Mutational variants of a nanobody designed against a Geomicrobium PTS-regulatory domain protein

Target, a PTS-regulatory domain protein from an unclassified Geomicrobium: MSIQERLELLLNGDVISQKAASITSKAADRLPKNASTDHVTMLVTHLATALTRMERGEELDKPAPALVKEVEAMSIKPEIQNELVWIEEQVGSNLPEEERIFLKIHYATLFNQ

Starting nanobody (both chains numbered sequentially): QVKLEESGGGLVQAGGSLRLSCAASGSTIFISKTGWFRQAPGKEREFVADINIFDSGKYYADSVKGRFTIYRDNYKNTVYLQMNSLKPEDTAVYYCNAHNFKTGEDYWGQGTQVTVSS

Predicted structure:
């Protein structure tokens, strides 16, 4: 299943908004061309869902405190930080710290960290 | 790198309940799913349930839907399997499994015996 087909399924089910789908599609286009399809699919599903919940004022999933500590100890490649900043620019606001933790994990895999 | 320790198995009468626990230690940063498989004597290991850490999705084998509930304690790095309305065919060794989505590796506990008598 392609990334576009995945987003269309989520849109048709009203799981994600059109705005979230648009931002997520652009985020996927920014990834390395050799990124694993499975990892890209996991990022796309997570990001589009999270952005939609933020837009609708719904609660986001929270990472376990032990996971937060592990991620905070990780040296994040500059490319990953650039992606997070880019997403915040598209959204027009800062991402909740809890969501930044999950995104760092996804991007670490995608950028071979 | 991850170590899994199961507990909560035992002997129970049909219709009874047990709660299994799987405690994870070590690095969990790339673990996307934690769950349970089981193996009865002379049978292949089969999927029971798992929980996805990123979307909180819970997935169950058809044979346990409505009777078993998987959940996690966000504070303790522990996943639980609540097993209700147990049947003799649920008798098996239950194994905790964790999947590393970065490497594709699976980690397994040593197993805990569940025996359901009629």
């Amino acid at each position: 299943m392609s990334i576009q087909e995945r987003l269309e399924l989520l849109l048709n089910g009203d799981v994600i908004s059109q705005k979230a789908a648009s931002i997520t599609s652009k985020a996927a286009d920014r990834l390395p061309k050799n990124a694993s399809t499975d990892h890209v699919t996991m990022l796309v599903t997570h990001l589009a869902t999270a952005l939609t919940r933020m837009e609708r004022g719904e609660e986001l999933d929270k990472p376990a405190p032990a996971l937060v500590k592990e991620v905070e100890a990780m040296s994040i490649k500059p490319e990953i930080q650039n992606e997070l900043v880019w997403i915040e620019e598209q959204v027009g606001s800062n991402l909740p710290e809890e969501e930044r933790i999950f995104l760092k994990i996804h991007y670490a895999t995608l950028f071979n960290q | 790198q991850v170590k899994l320790e199961e507990s909560g198995g035992g002997l129970v009468q049909a219709g009874g309940s047990l709660r299994l626990s799987c405690a994870a230690s070590g690095s969990t940063i790339f673990i996307s799913k934690t769950g349970w498989f089981r193996q009865a004597p002379g049978k292949e290991r089969e999927f029971v349930a798992d929980i996805n850490i990123f979307d909180s999705g819970k997935y169950y084998a058809d044979s346990v839907k409505g009777r078993f509930t998987i959940y996690r304690d966000n504070y303790k790095n522990t996943v639980y399997l609540q097993m209700n309305s147990l049947k003799p065919e649920d008798t098996a060794v239950y194994y905790c499994n964790a999947h590393n989505f970065k490497t594709g590796e699976d980690y397994w506990g040593q197993g805990t015996q569940v025996t359901v008598s009629s």

All structures and effects on binding were computed, not measured.

The first variant carried leucine in place of Ile29 (CDR1), phenylalanine in place of Ile53 (CDR2) and leucine in place of Phe101 (CDR3). The starting parent had no reliable placement on the target, so no contacts could be assigned. The variant was predicted to bind less avidly and was set aside. It also lacked a reliable placement, leaving the decline unexplained.

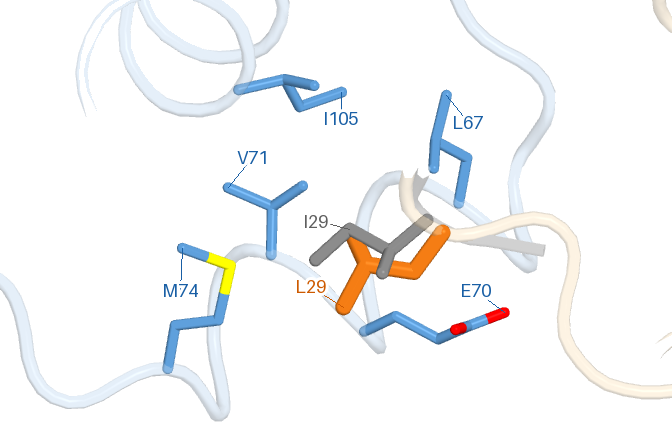
Leucine in place of Ile29 near target Glu70, Met74 and Ile105, with old side chains gray, new ones orange and target residues blue in all close-ups. Here and below, any dashes link polar atoms that lie close in one sampled model; the description keeps to bonds found in a majority of the models.

Leucine in place of Ile29 was next modeled alone. The predicted complex was greatly stabilized, and this variant became the parent. Leu29 packed against the target's Met74 and formed a backbone hydrogen bond to its Glu70. Leucine branches farther from the backbone than isoleucine, which may have let the loop settle against this helix.

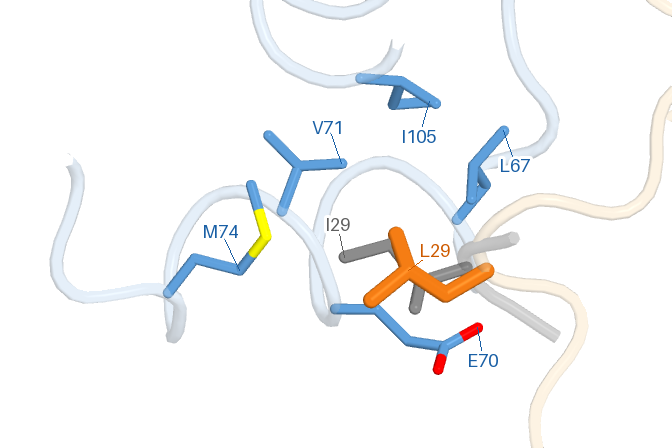
Leucine in place of Ile29, with target Glu70, Val71 and Met74.

Leucine in place of Thr28, alanine in place of Leu29 and arginine in place of Lys102 were combined. Thr28 had hydrogen-bonded to target Glu70, alongside Leu29, while Lys102 had contacted target His39, Thr109 and Gln113. Predicted affinity declined sharply, and the parent was kept. No dependable complex emerged. Alanine may have been too short to reach target Met74, although the mutations were not separated.

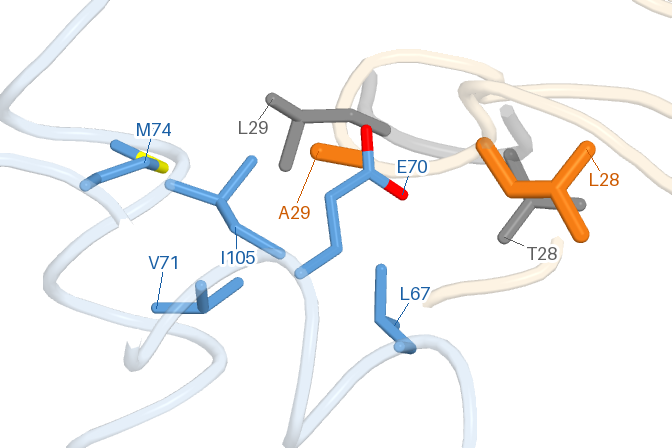
Alanine in place of Leu29 and leucine in place of Thr28, with target Glu70 and Met74.

Glycine in place of Phe54 removed a CDR2 ring that had packed against the target's Met42, Phe102, Ile105 and His106. The variant looked like a far worse binder in the model and was dropped. Gly54 only grazed the target. Binder Ser32, Ile53 and Asn74 gained contacts, but hydrogen bonds from Thr28 and Leu29 to target Glu70, and from Lys102 to target His39, were lost. This parent seemingly needed the ring to hold its position.

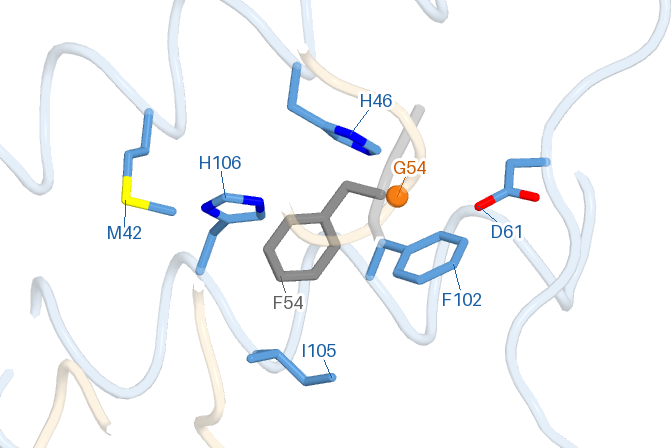
Glycine in place of Phe54, with target Met42, Phe102, Ile105 and His106.

Another variant had aspartate in place of Leu29, tryptophan in place of Phe30 and glutamine in place of Phe54. Leu29 and Phe54 had covered largely nonpolar target surface, and Phe30 had rested on target Ile105, Ala108 and Thr109. This binder was expected to bind far less avidly and was discarded. Its placement was uncertain, plausibly because charged or polar groups suited that surface poorly, or because tryptophan was too large.

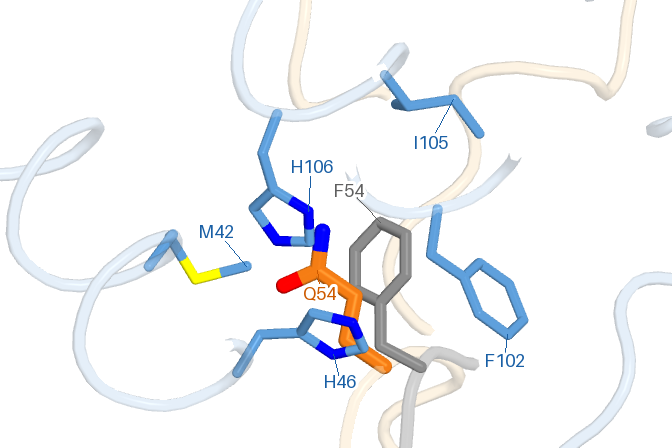
Glutamine in place of Phe54, overlaid on the parent's pose, with target Met42, Phe102 and Ile105.

Valine in place of Thr28, valine in place of Asp55 and threonine in place of Phe101 were introduced together. Thr28 had bonded to target Glu70, and Asp55 had brushed target Arg53 and Asp61. Phe101 had packed against target Met42, Ile105, His106 and Thr109, with a backbone hydrogen bond to His39. The modeled complex was strongly destabilized, and the parent stayed. No reliable arrangement was found. Losing the extensively packed Phe101 ring was a likely but unproven cause.

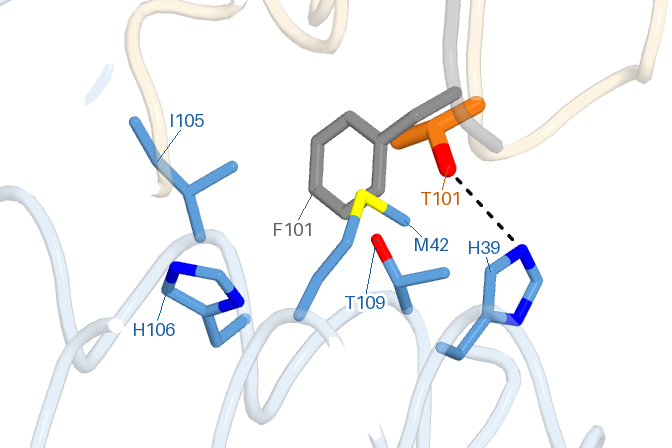
Threonine in place of Phe101, with target His39, Met42, Ile105, His106 and Thr109.

The next variant had alanine in place of Ser27, glutamine in place of Leu29 and proline in place of Ser56. The serines had hydrogen-bonded to target Glu70 and Asp61, respectively, and Leu29 had lain against target Met74. Computed affinity fell steeply, and the mutations were rejected. The binder could not be placed with confidence, perhaps because it had lost two hydroxyl groups and a nonpolar contact at once.

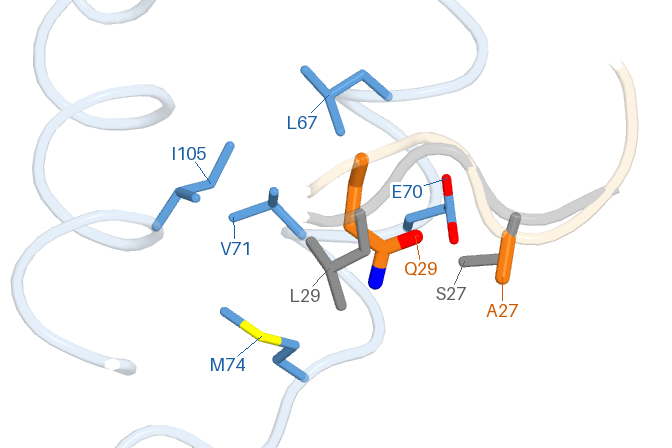
Glutamine in place of Leu29 and alanine in place of Ser27, overlaid on the parent's pose, with target Glu70 and Met74.

Phenylalanine in place of Thr28 was paired with asparagine in place of Asp55. Thr28 had bonded to target Glu70 through both side chain and backbone, whereas Asp55 had made only glancing contacts. The variant looked like a better binder in the prediction and became the parent. Phe28 kept the backbone bond and packed on target Ala66, while Asn55 merely brushed target Asp61. The added packing may have outweighed the lost hydroxyl, and removing a negative charge near Asp61 could also have helped.

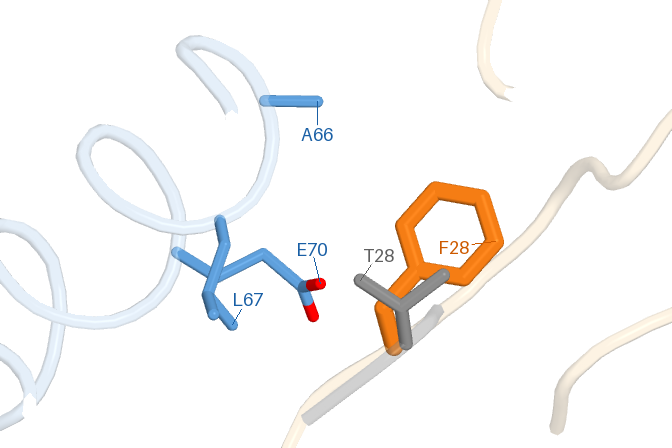
Phenylalanine in place of Thr28, with target Ala66, Leu67 and Glu70.

Isoleucine in place of Thr34, glycine in place of Phe54 and asparagine in place of Gly104 followed. Only Phe54 had touched the target steadily, at the patch around Met42 and Phe102. This binder was predicted to bind more avidly and became the parent. Gly54 and Asn55 formed backbone hydrogen bonds to target Asp61 and Arg53, respectively, and Leu29 gained packing on target Ile105, although Lys102 lost its bond to target Gln113. Ile34 and Asn104 made no steady contact. Because glycine had fared badly here before, its effect apparently depended on accompanying or inherited mutations, which may have helped CDR2 settle differently.

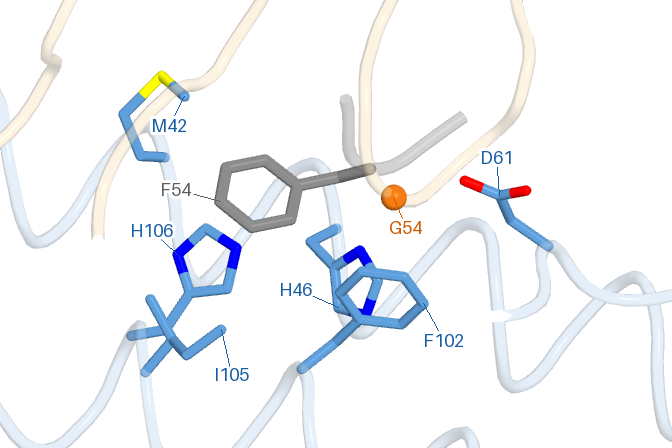
Glycine in place of Phe54, with target Met42, His46, Asp61 and Phe102.

Tyrosine in place of Leu29 altered the residue that now packed against both Met74 and Ile105 of the target. The modeled complex was severely destabilized, and leucine was retained. No trustworthy placement remained, suggesting that a long, rigid ring with a polar tip did not fit this site.

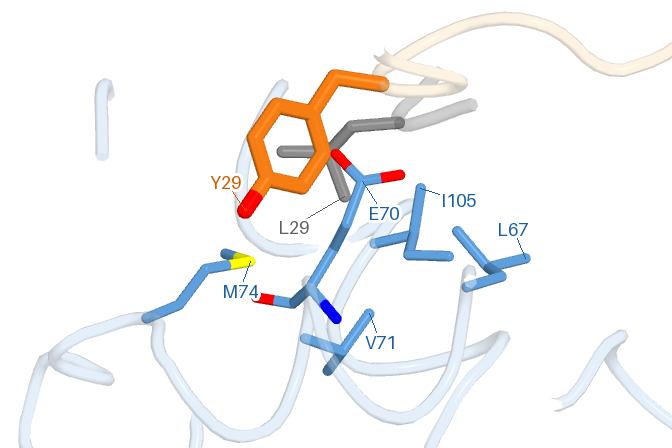
Tyrosine in place of Leu29, overlaid on the parent's pose, with target Val71, Met74 and Ile105.

Aspartate in place of Asn55 restored the starting residue at a position whose backbone had bonded to target Arg53. Predicted affinity held about steady, and the parent was unchanged. Asp55 made the same bond, which probably explained why the charge mattered little. This hinted that Phe28 had supplied the earlier paired gain, although the surrounding sequence had since changed.

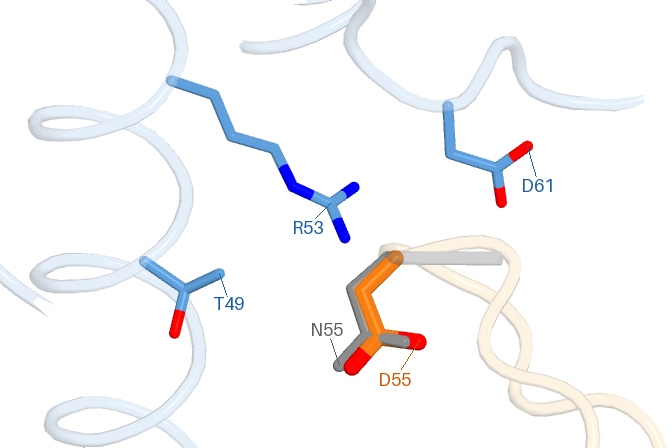
Aspartate in place of Asn55, with target Thr49, Arg53 and Asp61.

A further variant had methionine in place of Ile53, isoleucine in place of Gly54 and proline in place of Ser56. Ile53 had grazed target Asp61 and Phe102, and the other two had hydrogen-bonded to Asp61. It looked like a worse binder in the model and was not kept. Ile54 packed on target Met42, Phe102 and His106, and both Ile54 and Asn55 bonded to target His46, while Met53 and Pro56 made only slight contact. The loop's bonds to target Asp61 and Arg53 vanished, as did packing by Leu29 on target Ile105 and by Phe101 on target His106. The new contacts apparently did not repay these losses.

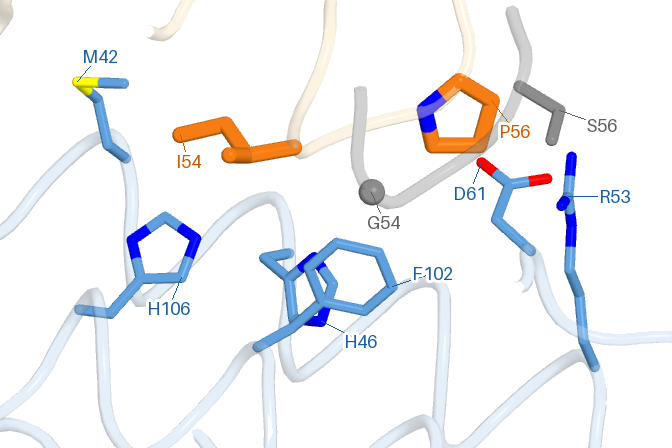
Isoleucine in place of Gly54 and proline in place of Ser56, with target Met42, His46, Arg53 and Asp61.

Histidine in place of Leu29, glutamate in place of Asn55 and tyrosine in place of Phe101 were modeled together. Leu29 and Phe101 had both packed on target Ile105 and nearby residues, and Asn55 had bonded to target Arg53. The binder was expected to bind far less avidly and was set aside. Its position was unresolved, possibly because polar groups had entered two packing sites.

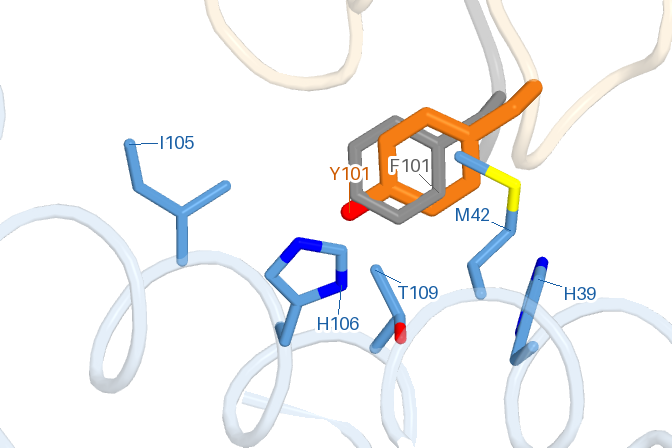
Tyrosine in place of Phe101, overlaid on the parent's pose, with target Met42, Ile105, His106 and Thr109.

Tyrosine in place of Phe30 accompanied arginine in place of Gly54. Phe30 had covered target Ile105, Ala108 and Thr109, and Gly54 had bonded to target Asp61. The predicted complex was greatly destabilized, and the parent stayed. No reliable contacts could be assigned. Either a buried hydroxyl or arginine's bulk and charge could have been responsible.

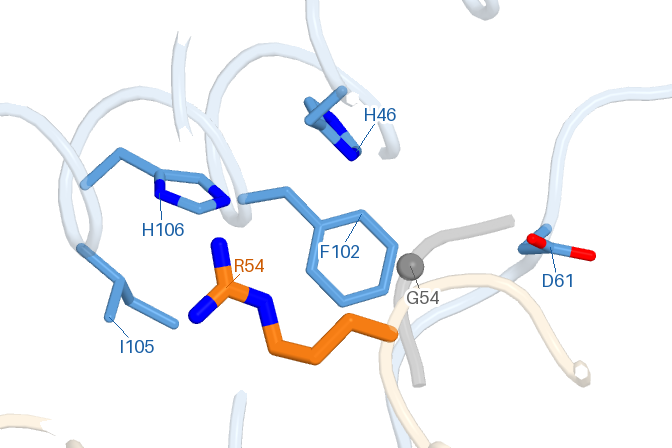
Arginine in place of Gly54, with target His46, Asp61 and Phe102.

Glutamate in place of Phe28, phenylalanine in place of Leu29 and threonine in place of Ser56 changed residues that had packed on target Ala66, Met74 and Asp61, respectively. Computed affinity dropped sharply, and the variant was discarded. It had no dependable placement. Glu28 may have been repelled by target Glu70, and Phe29 may have fitted poorly, as tyrosine apparently had.

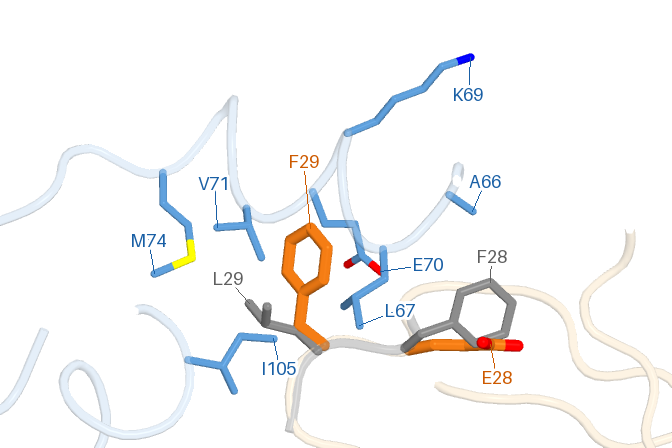
Phenylalanine in place of Leu29 and glutamate in place of Phe28, overlaid on the parent's pose, with target Ala66, Glu70 and Met74.

Leucine in place of Phe28 and isoleucine in place of Leu29 were combined with aspartate in place of Asn100. The first two positions had held target Glu70 through their backbones, while Asn100 had made no steady contact. The variant looked like a much worse binder in the prediction and was dropped. Like the starting nanobody, it carried Ile29 and could not be placed reliably, which pointed to that residue without isolating it.

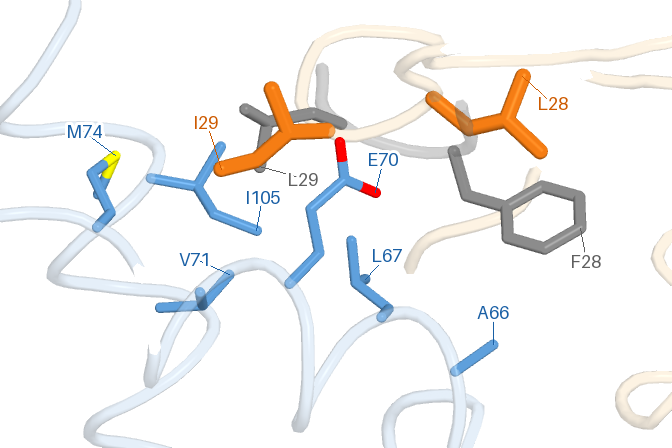
Isoleucine in place of Leu29 and leucine in place of Phe28, with target Ala66, Glu70 and Met74.

Phenylalanine in place of Gly54 returned the original ring to a position that had bonded to target Asp61. This binder was predicted to bind less avidly, and glycine was retained. Phe54 regained its old packing and Lys102 its bond to target Gln113, but the bonds to target Asp61 and Arg53 from positions 54 and 55 were lost, along with Leu29's packing on target Ile105. Glycine therefore contributed in this background, probably by letting the CDR2 backbone approach the target.

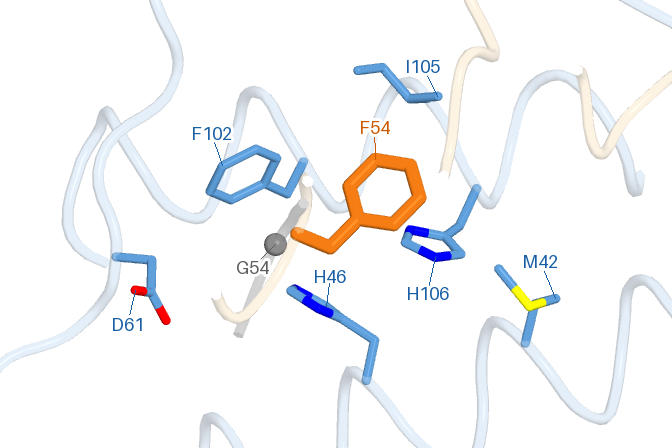
Phenylalanine in place of Gly54, with target Met42, Phe102, Ile105 and His106.

Isoleucine in place of Phe30 exchanged the ring lying on target Ile105, Ala108 and Thr109 for a branched chain. The modeled complex was strongly destabilized, and the parent was kept. No convincing placement was obtained, suggesting that hydrophobicity alone could not replace the ring's size and flat shape.

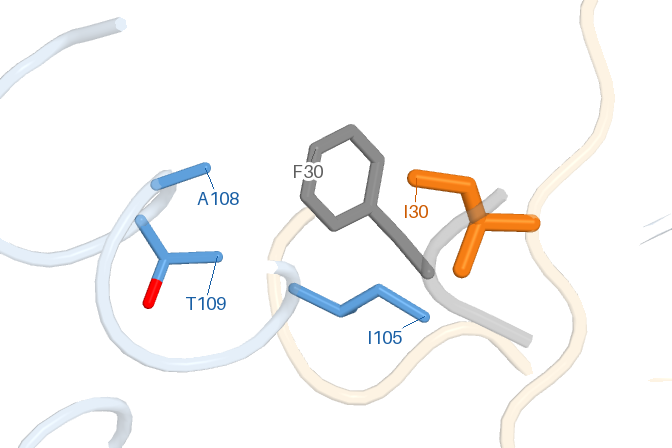
Isoleucine in place of Phe30, overlaid on the parent's pose, with target Ile105, Ala108 and Thr109.

The best design carried Phe28, Leu29, Ile34, Gly54, Asn55 and Asn104. It had a confidently modeled interface and was predicted to bind far better than the starting nanobody.

Its sequence was: QVKLEESGGGLVQAGGSLRLSCAASGSFLFISKIGWFRQAPGKEREFVADINIGNSGKYYADSVKGRFTIYRDNYKNTVYLQMNSLKPEDTAVYYCNAHNFKTNEDYWGQGTQVTVSS

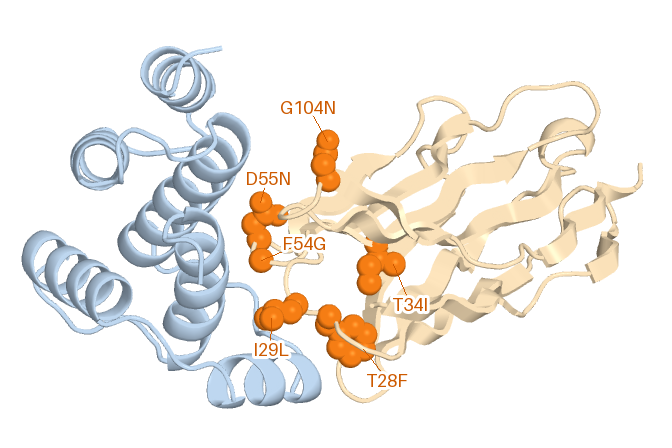
The final complex, with the target pale blue, the binder pale orange and side chains that differ from the start as orange spheres.

Overall, the predictions favored a binder that gathered nonpolar side chains around the target's Ile105: leucine at position 29, also reaching target Met74, and phenylalanines at 30 and 101, both also covering target Thr109. Hydrogen bonds bordered this core, from binder positions 27 to 29 to target Glu70, from 101 and 102 to target His39, from 54 to 56 to target Asp61 and Arg53, and from framework Asn74 to target Lys62. The favored design had phenylalanine at 28 against target Ala66, serines at 27 and 56, and lysine at 102, while asparagine and aspartate served about equally at 55. Glycine was preferred at 54, but only once other mutations were present. Single mutations argued against isoleucine or tyrosine at 29 and isoleucine at 30. Replacing Phe101, placing proline at 56 or adding polar groups to the core was also disfavored, though only in combination with other mutations.